At the centre of the site lay an aspartate, carried on a target loop and met in the starting model by one arginine from each chain of an antibody Fv. The target was a bacterial nitrogenase molybdenum-iron cofactor biosynthesis protein (NifB/NifX-related), or possibly one domain of it. All structures here were modelled, so every effect on binding is a prediction, not a measurement.

Target sequence: MKIAIPLVHGKLSQHFGHCEEFVLLEIGADNKSIAGKSLHQPPAHEPGVLPRWLGELGADVIIAGGMGRRAQDLFTDNGIKVVVGAAAEAPEKLVTDYLQNTLVVGENYCDH

Starting Fv: VH: QVQLVESGPGRVKPSQTLSLTCTVSGDSSSNNFDSLNWIRQPAGKELEWIGRIDNGGDTDYNPSLKSRVTISVDRSKNEFSLTLNSVTAADTAVYFCGRPVNFRYIGYWGQGTLVTVSS VL: AIQMTQSPSTLSASVGDRVTITCRASQDVFLRLAWYQQKPGKAPKLLIYDIKKLLSGVPTRFSGSGSGTEFTLTISSLQPDDFASYYCQQTLKGTTFGRGTKVEIK

Predicted structure:
């Protein structure tokens, strides 16, 4: 399983489309540990481009701060589960909390 | 280590509701990528995915069955339920529950339970 | 819904034969393709996930390949234990199984 997180300055970017990079964290066979980490420069910020690109990279989940409904649908269409409302934390913390079912999420600021 | 057991009545009358339970054991974790799938197979026919429920309680159903199917979970008992309304002879099948490996591929299967729809 | 077309429906082969089974998706499914084996009266068994990754304990004579919309399961040298039905599965959006390929003794 691979979890994608948009980053700015090494922490979750609140606006997934305006991040410096994406990290993909690969989950180990124990379903509890991070087995790998890769950093990726995103392509052009156009509708549908990021969801397709992350789908091709094999992302299963995206953890984001804010994301509009149309963008959420595009991720889902590319086989990517969407988690919105996450705080600007380190990606390893967000993923660890997600795997433990303890990730606290706020409101989606872009829920329209 | 993960074990799944389907249970329920082996026979259901036409127009009634089919109800099955899947009990999961050997799994001590409750993580967000856990899901449970229901799959059926009529005798000598193809596998048909019925639907799934994820850890957050979100369901996804086969469009051909969506109007008749409900999948639910009791997390305190690690029990999953399938309800299929208004059954006909076409719903006679072996019913499996299944849990994923690597998030989405069904690596843990119950042995299946035959449900016969007949008067 | 994503449709999966599997061919052939039945295949007769002898021990030692190279067996190839094809699966075609109605749209690009990226890496979201798996192969299962099923013997009569038994639950399906996962063999291959993410197109080509063998599940632990699956014999190396099984291999998966493909990209885009066309995928192949290959058994390099058929063994007696391999006479079974085989199913492909997409998991990009919901789940769809192919109709199966029954591999029978010639």
């Amino acid at each position: 399983m691979k979890i994608a997180i948009p980053l700015v300055h090494g922490k979750l970017s609140q606006h997934f489309g305006h991040c410096e990079e994406f990290v993909l964290l690969e989950i180990g066979a124990d379903n509890k540990s991070i087995a790998g980490k890769s950093l990726h420069q995103p392509p052009a910020h156009e509708p549908g481009v990021l969801p397709r690109w992350l789908g091709e990279l094999g992302a299963d989940v995206i953890i984001a701060g804010g994301m509009g409904r149309r963008a959420q649908d595009l991720f889902t269409d590319n086989g990517i589960k969407v988690v919105v409302g996450a705080a600007a934390e380190a990606p390893e913390k967000l993923v660890t909390d997600y795997l433990q079912n303890t990730l606290v999420v706020g409101e989606n600021y872009c829920d329209h | 280590q993960v074990q799944l057991v389907e249970s329920g009545p082996g026979r259901v009358k036409p127009s009634q509701t089919l109800s099955l339970t899947c009990t999961v054991s050997g799994d001590s974790s409750s993580n967000n990528f856990d899901s449970l799938n229901w799959i059926r197979q009529p005798a000598g026919k193809e596998l048909e995915w019925i639907g799934r429920i994820d850890n957050g309680g979100d369901t996804d159903y086969n469009p051909s069955l969506k109007s008749r199917v409900t999948i639910s979970v009791d997390r305190s008992k690690n029990e999953f339920s399938l309800t299929l309304n208004s059954v006909t002879a076409a719903d006679t099948a072996v019913y499996f529950c299944g849990r994923p490996v690597n998030f989405r591929y069904i690596g843990y299967w119950g042995q299946g339970t035959l449900v016969t729809v007949s008067s | 819904a994503i449709q999966m077309t599997q061919s052939p429906s039945t295949l007769s082969a002898s021990v030692g034969d190279r067996v190839t089974i094809t699966c075609r998706a109605s749209q690009d499914v990226f890496l979201r393709l798996a192969w299962y084996q099923q013997k009569p009266g038994k639950a399906p068994k996962l063999l291959i996930y993410d197109i080509k990754k063998l599940l632990s304990g699956v014999p190396t004579r099984f291999s998966g390949s493909g990209s885009g919309t066309e995928f192949t399961l290959t058994i390099s040298s058929l063994q007696p234990d391999d006479f079974a039905s085989y199913y492909c599965q997409q998991t990009l959006k919901g789940t769809t199984f192919g109709r199966g390929t029954k591999v029978e003794i010639k």

Numbering runs sequentially along each chain. Binder residues are marked VH or VL, and unmarked residues are the target's. The aspartate was D60, flanked by M1, K81 and helices bearing R52, D77 and Y98. Each mutant was compared with the baseline, the best design up to that point.

## Mutant 1

In VH N55→T + VL F30→R, the CDR-H2 asparagine had grazed N101, while the CDR-L1 phenylalanine had rested on G55, E56 and N78. Predicted affinity was essentially unchanged, and the baseline stayed. VH T55 made no lasting contact. VL R30 hydrogen-bonded to N78 but lay near the positive R52, effects that may have cancelled.

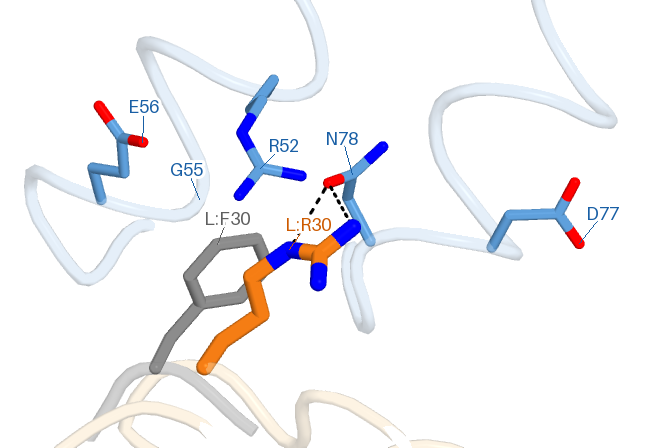
VL F30→R near R52, E56 and N78, with the old side chain gray, the new one orange and target residues blue. These views use one predicted model apiece and draw its polar contacts as dashes; only those that persist from model to model count as bonds in the text.

## Mutant 2

VH S30→P + VL R32→N removed a serine that brushed N101 and an arginine that formed a salt bridge with D60 and hydrogen bonds to the G58 and A59 backbone. The predicted loss was large, and no reliable complex emerged. Asparagine, short and neutral, probably could not sustain that network, although the proline may also have contributed.

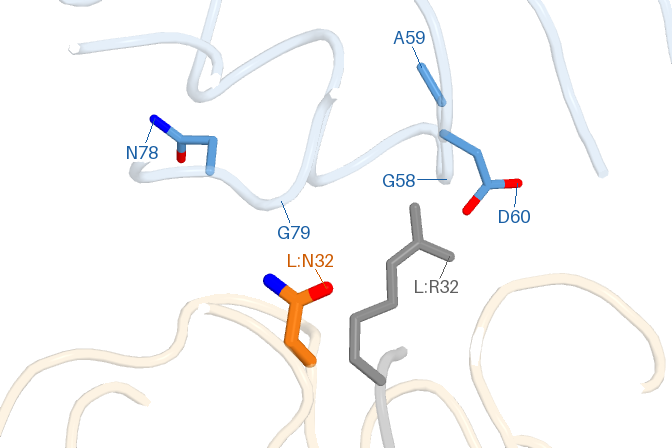
VL R32→N beside G58, A59 and D60.

## Mutant 3

VH N31→Y + VH N55→T + VL L92→Y altered residues lying against L99, near N101, and against N78 and G79, respectively. Predicted affinity fell sharply, and the Fv could not be placed with confidence. Since VH T55 had been tolerated in mutant 1, crowding by one or both tyrosines seemed the likelier cause.

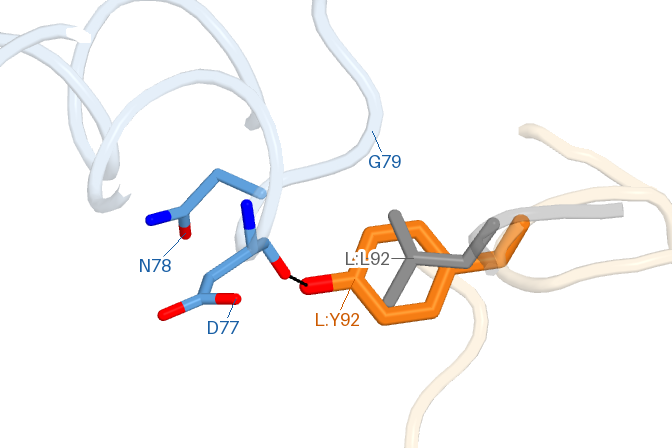
VL L92→Y beside D77, N78 and G79.

## Mutant 4

VH F103→N replaced a CDR-H3 ring that covered M1, D60 and V61. The mutant was inferior by the score. Asparagine reached only M1; elsewhere, VL D28 gained a salt bridge to R52 and VH N32 stopped packing against Y98. A small polar side chain probably filled this partly hydrophobic patch poorly.

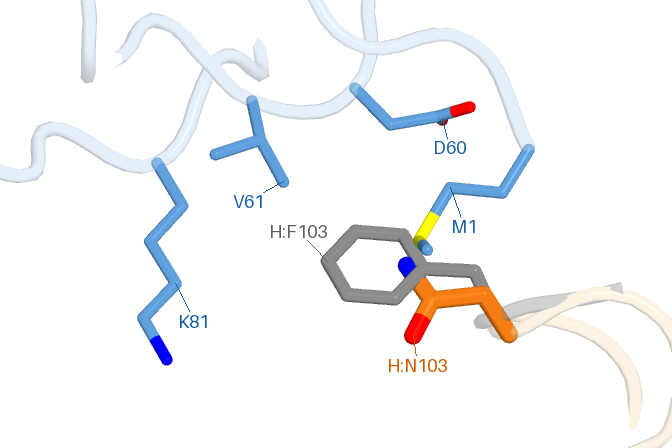
VH F103→N among M1, D60, V61 and K81.

## Mutant 5

VL R32→S changed only the CDR-L1 arginine that held G58, A59 and D60. Predicted affinity was far lower, with no dependable binding mode. This isolated the arginine's importance: its long, positive side chain could engage a carboxylate and backbone carbonyls together, which presumably neither serine nor asparagine could do.

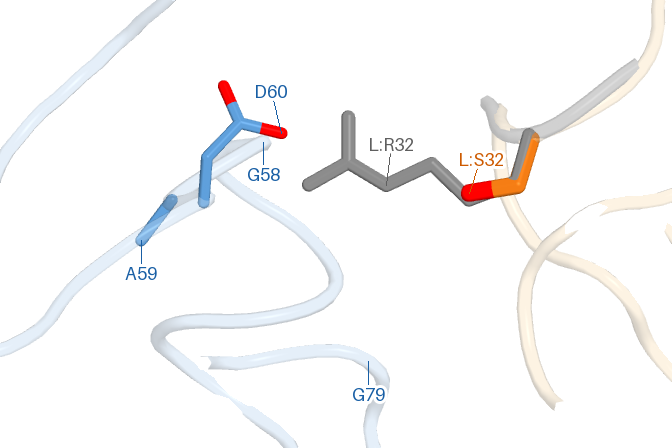
VL R32→S near G58, A59 and D60, with the mutant laid onto the earlier design's pose.

## Mutant 6

VH N55→S + VH F103→V exchanged the asparagine at the edge of N101 and the ring over M1, D60 and V61. A predicted loss followed. Serine found no stable partner, and valine touched only M1. Together with mutant 4, this suggested that VH 103 needed size as well as hydrophobicity.

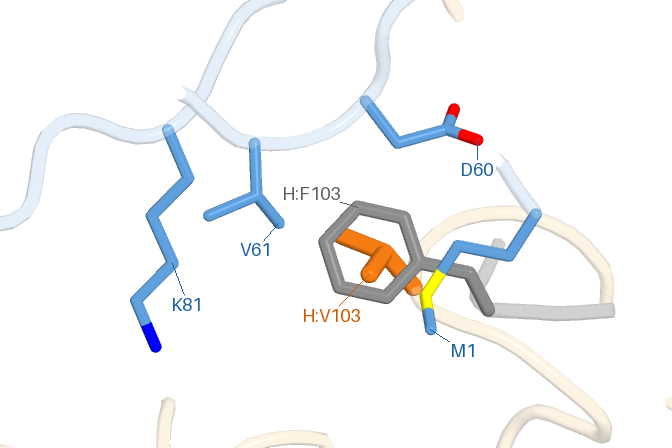
VH F103→V among M1, D60, V61 and K81.

## Mutant 7

VH N55→H + VH F103→Y concerned the same two residues, one skimming N101 and the other spanning M1, D60 and V61. Predicted affinity rose, and this mutant became the baseline. Histidine lay against Y98 and hydrogen-bonded to its backbone, while tyrosine retained M1 and D60. Salt bridges appeared from VH D58 to K81 and VL D28 to R52, although VH N32 lost its packing on Y98. The histidine's new contacts were a plausible cause, but neither replacement was tested alone.

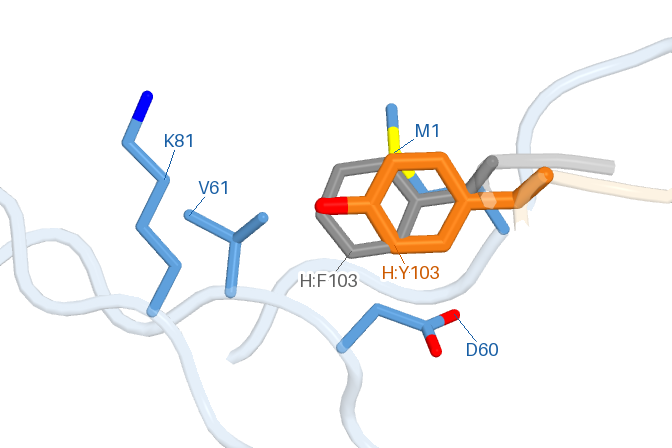
VH F103→Y among M1, D60, V61 and K81.

## Mutant 8

VL D28→S + VL F30→I + VL K93→Y replaced the salt-bridge partners of R52 and D77, along with the ring now lying across R52, G55, E56 and N78. The result was a large predicted loss. Serine made no persistent contact, and isoleucine kept only E56 and N78. Tyrosine hydrogen-bonded to the side chain and backbone of D77, which apparently did not make up for two lost charge pairs and reduced packing.

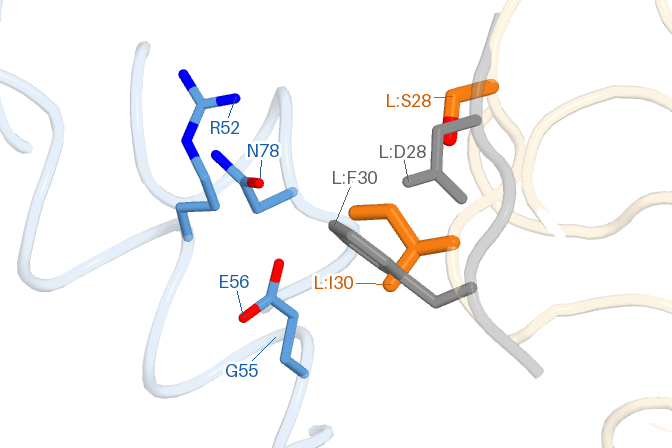
VL F30→I + VL D28→S facing R52, G55, E56 and N78.

## Mutant 9

VH N31→L changed a CDR-H1 residue that by now only grazed the target's own N31. Predicted affinity held level, so the replacement was not kept. Leucine made no regular contact, though VH D34 gained a hydrogen bond to the target's N31. The position appeared peripheral in this baseline.

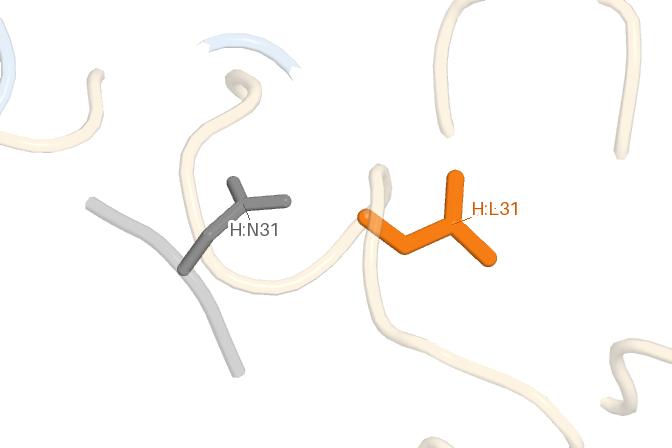
VH N31→L, with the old binder laid onto the new pose and no target residue close enough to be drawn.

## Mutant 10

VH Y103→W + VL Q27→H replaced the tyrosine on M1 and D60 and a glutamine at the fringe of D77. The mutant was equivalent by the score, leaving the baseline in place. Tryptophan packed against M1 alone, and histidine had no consistent partner. Asparagine and valine had also reached only M1, so a large aromatic surface may have mattered more than the range of residues touched.

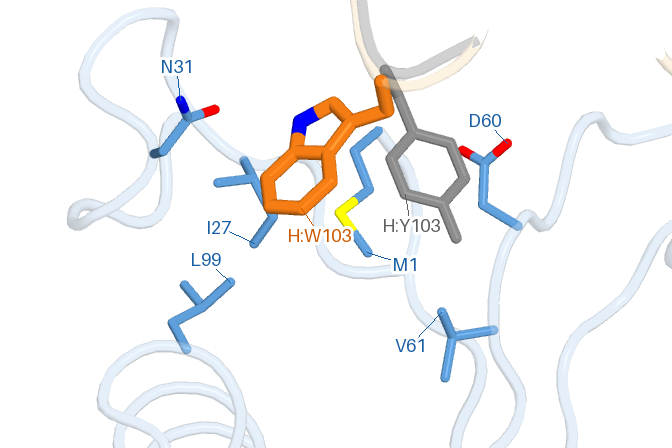
VH Y103→W near M1, D60, V61 and L99.

## Mutant 11

VH Y103→H + VL F30→W swapped two rings, one on M1 and D60, the other on R52, G55, E56 and N78. Predicted affinity fell steeply. Both new rings kept their predecessors' partners, and only the contact of VL L92 with G79 disappeared. The contacts did not explain so large a change, nor could it be assigned to either replacement.

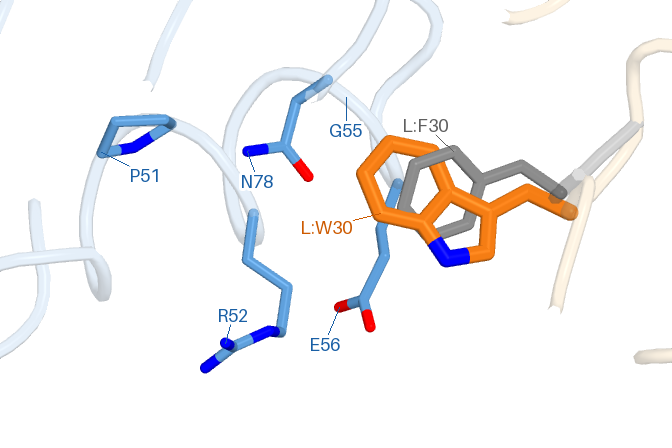
VL F30→W facing R52, G55, E56 and N78.

## Mutant 12

VH R104→K altered the CDR-H3 arginine that paired with D60 and hydrogen-bonded to the G79 backbone. Predicted affinity was lower. Lysine lost both interactions and merely brushed G79, although VH H55 gained contact with N101. Positive charge alone seemed insufficient, probably because bridging the two partners required arginine's branched guanidinium group.

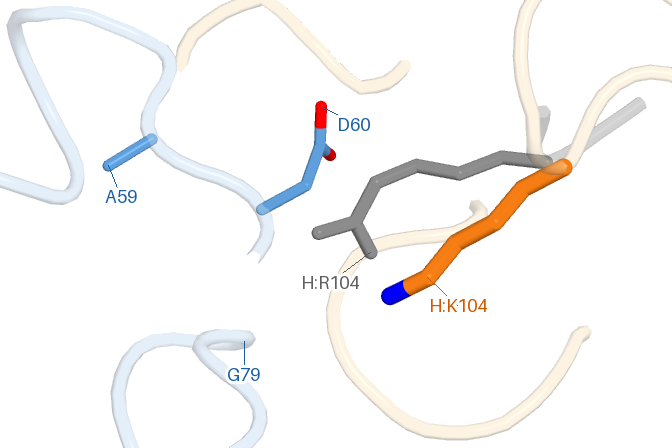
VH R104→K beside A59, D60 and G79.

## Mutant 13

VH G56→L added a side chain where a CDR-H2 glycine had scarcely reached N101. It brought a predicted gain and was carried into the baseline. Leucine settled against Y98 and N101, probably burying surface that glycine had left exposed. As the only replacement, it could be credited with the effect.

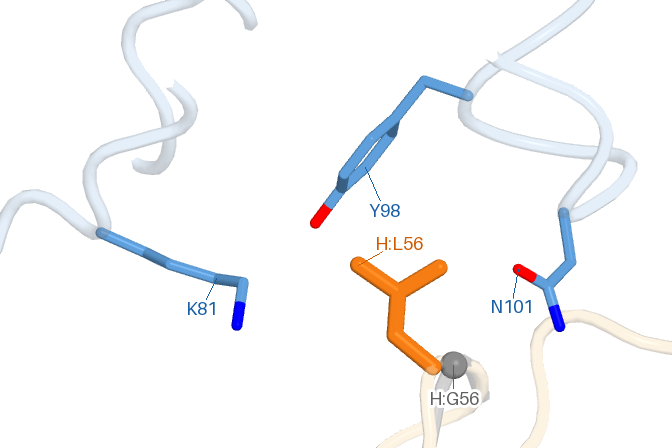
VH G56→L near K81, Y98 and N101.

## Mutant 14

VL L33→F + VL I51→A + VL K93→R changed two residues with no stable target contact and the CDR-L3 lysine paired with D77. The mutant was superior by the score, and all three replacements entered the baseline. Arginine preserved the salt bridge and also packed against T76 and D77. That broader contact may have helped, but VL F33 and VL A51, still without target partners, could have acted indirectly on loop shape.

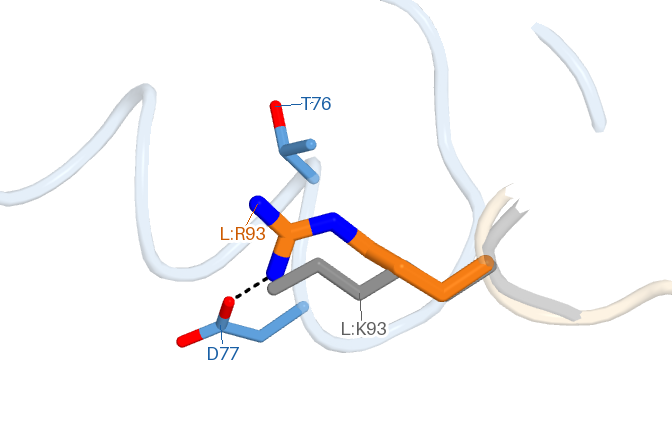
VL K93→R beside T76 and D77.

## Mutant 15

VH H55→Y + VH L56→V + VL F30→G replaced the histidine bonded to Y98, the leucine on Y98 and N101, and the ring on R52, G55 and E56. Predicted affinity was much lower, and the baseline stood. Tyrosine lay against N101 instead of Y98, valine only skimmed K81 and N101, and glycine had no steady partner. VL D28 also lost R52, VL R32 its hydrogen bond to G58, and VL L92 its contact with G79, suggesting that the interface had loosened on both sides.

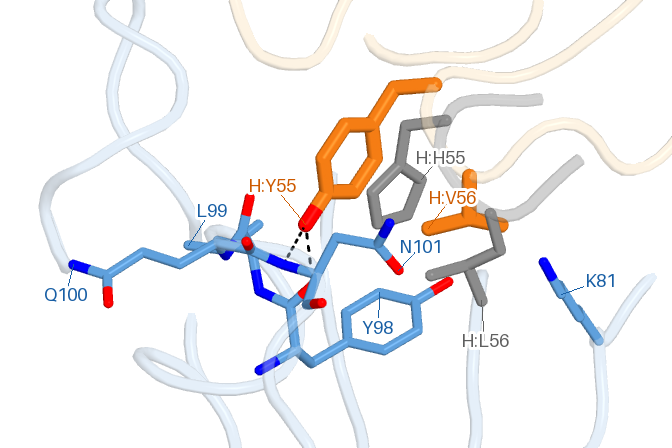
VH H55→Y + VH L56→V near K81, Y98 and N101.

## What the predictions favored

The best design was mutant 14, far superior to the start by the score and with a confidently modelled interface. It carried VH N55→H + VH G56→L + VH F103→Y + VL L33→F + VL I51→A + VL K93→R.

Final Fv: VH: QVQLVESGPGRVKPSQTLSLTCTVSGDSSSNNFDSLNWIRQPAGKELEWIGRIDHLGDTDYNPSLKSRVTISVDRSKNEFSLTLNSVTAADTAVYFCGRPVNYRYIGYWGQGTLVTVSS VL: AIQMTQSPSTLSASVGDRVTITCRASQDVFLRFAWYQQKPGKAPKLLIYDAKKLLSGVPTRFSGSGSGTEFTLTISSLQPDDFASYYCQQTLRGTTFGRGTKVEIK

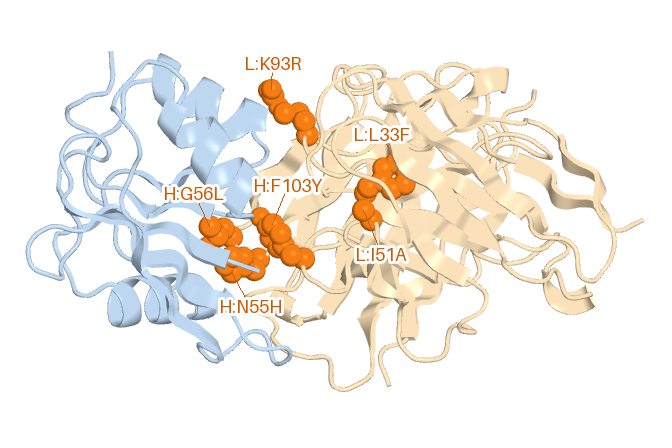
The whole final complex, with the target pale blue, the binder pale orange and side chains that differ from the start as orange spheres.

The predictions favored arginine at both VL 32 and VH 104, engaging D60 and the nearby backbone, and a large aromatic at VH 103 against M1. Y98 was best served by leucine at VH 56 and, less certainly, histidine at VH 55. Complementary charges surrounded this core: VH D54 and VH D58 for K81, VL D28 for R52, and arginine or lysine at VL 93 for D77. VL F30 covered the R52–E56 helix, and VL L92 lay against N78 and G79.

The clearest things to avoid were replacing either D60 arginine, even with lysine at VH 104, and shrinking VH 103. Isoleucine, tryptophan or glycine at VL 30 and tyrosine at VL 92 also accompanied large predicted losses, though only alongside other replacements.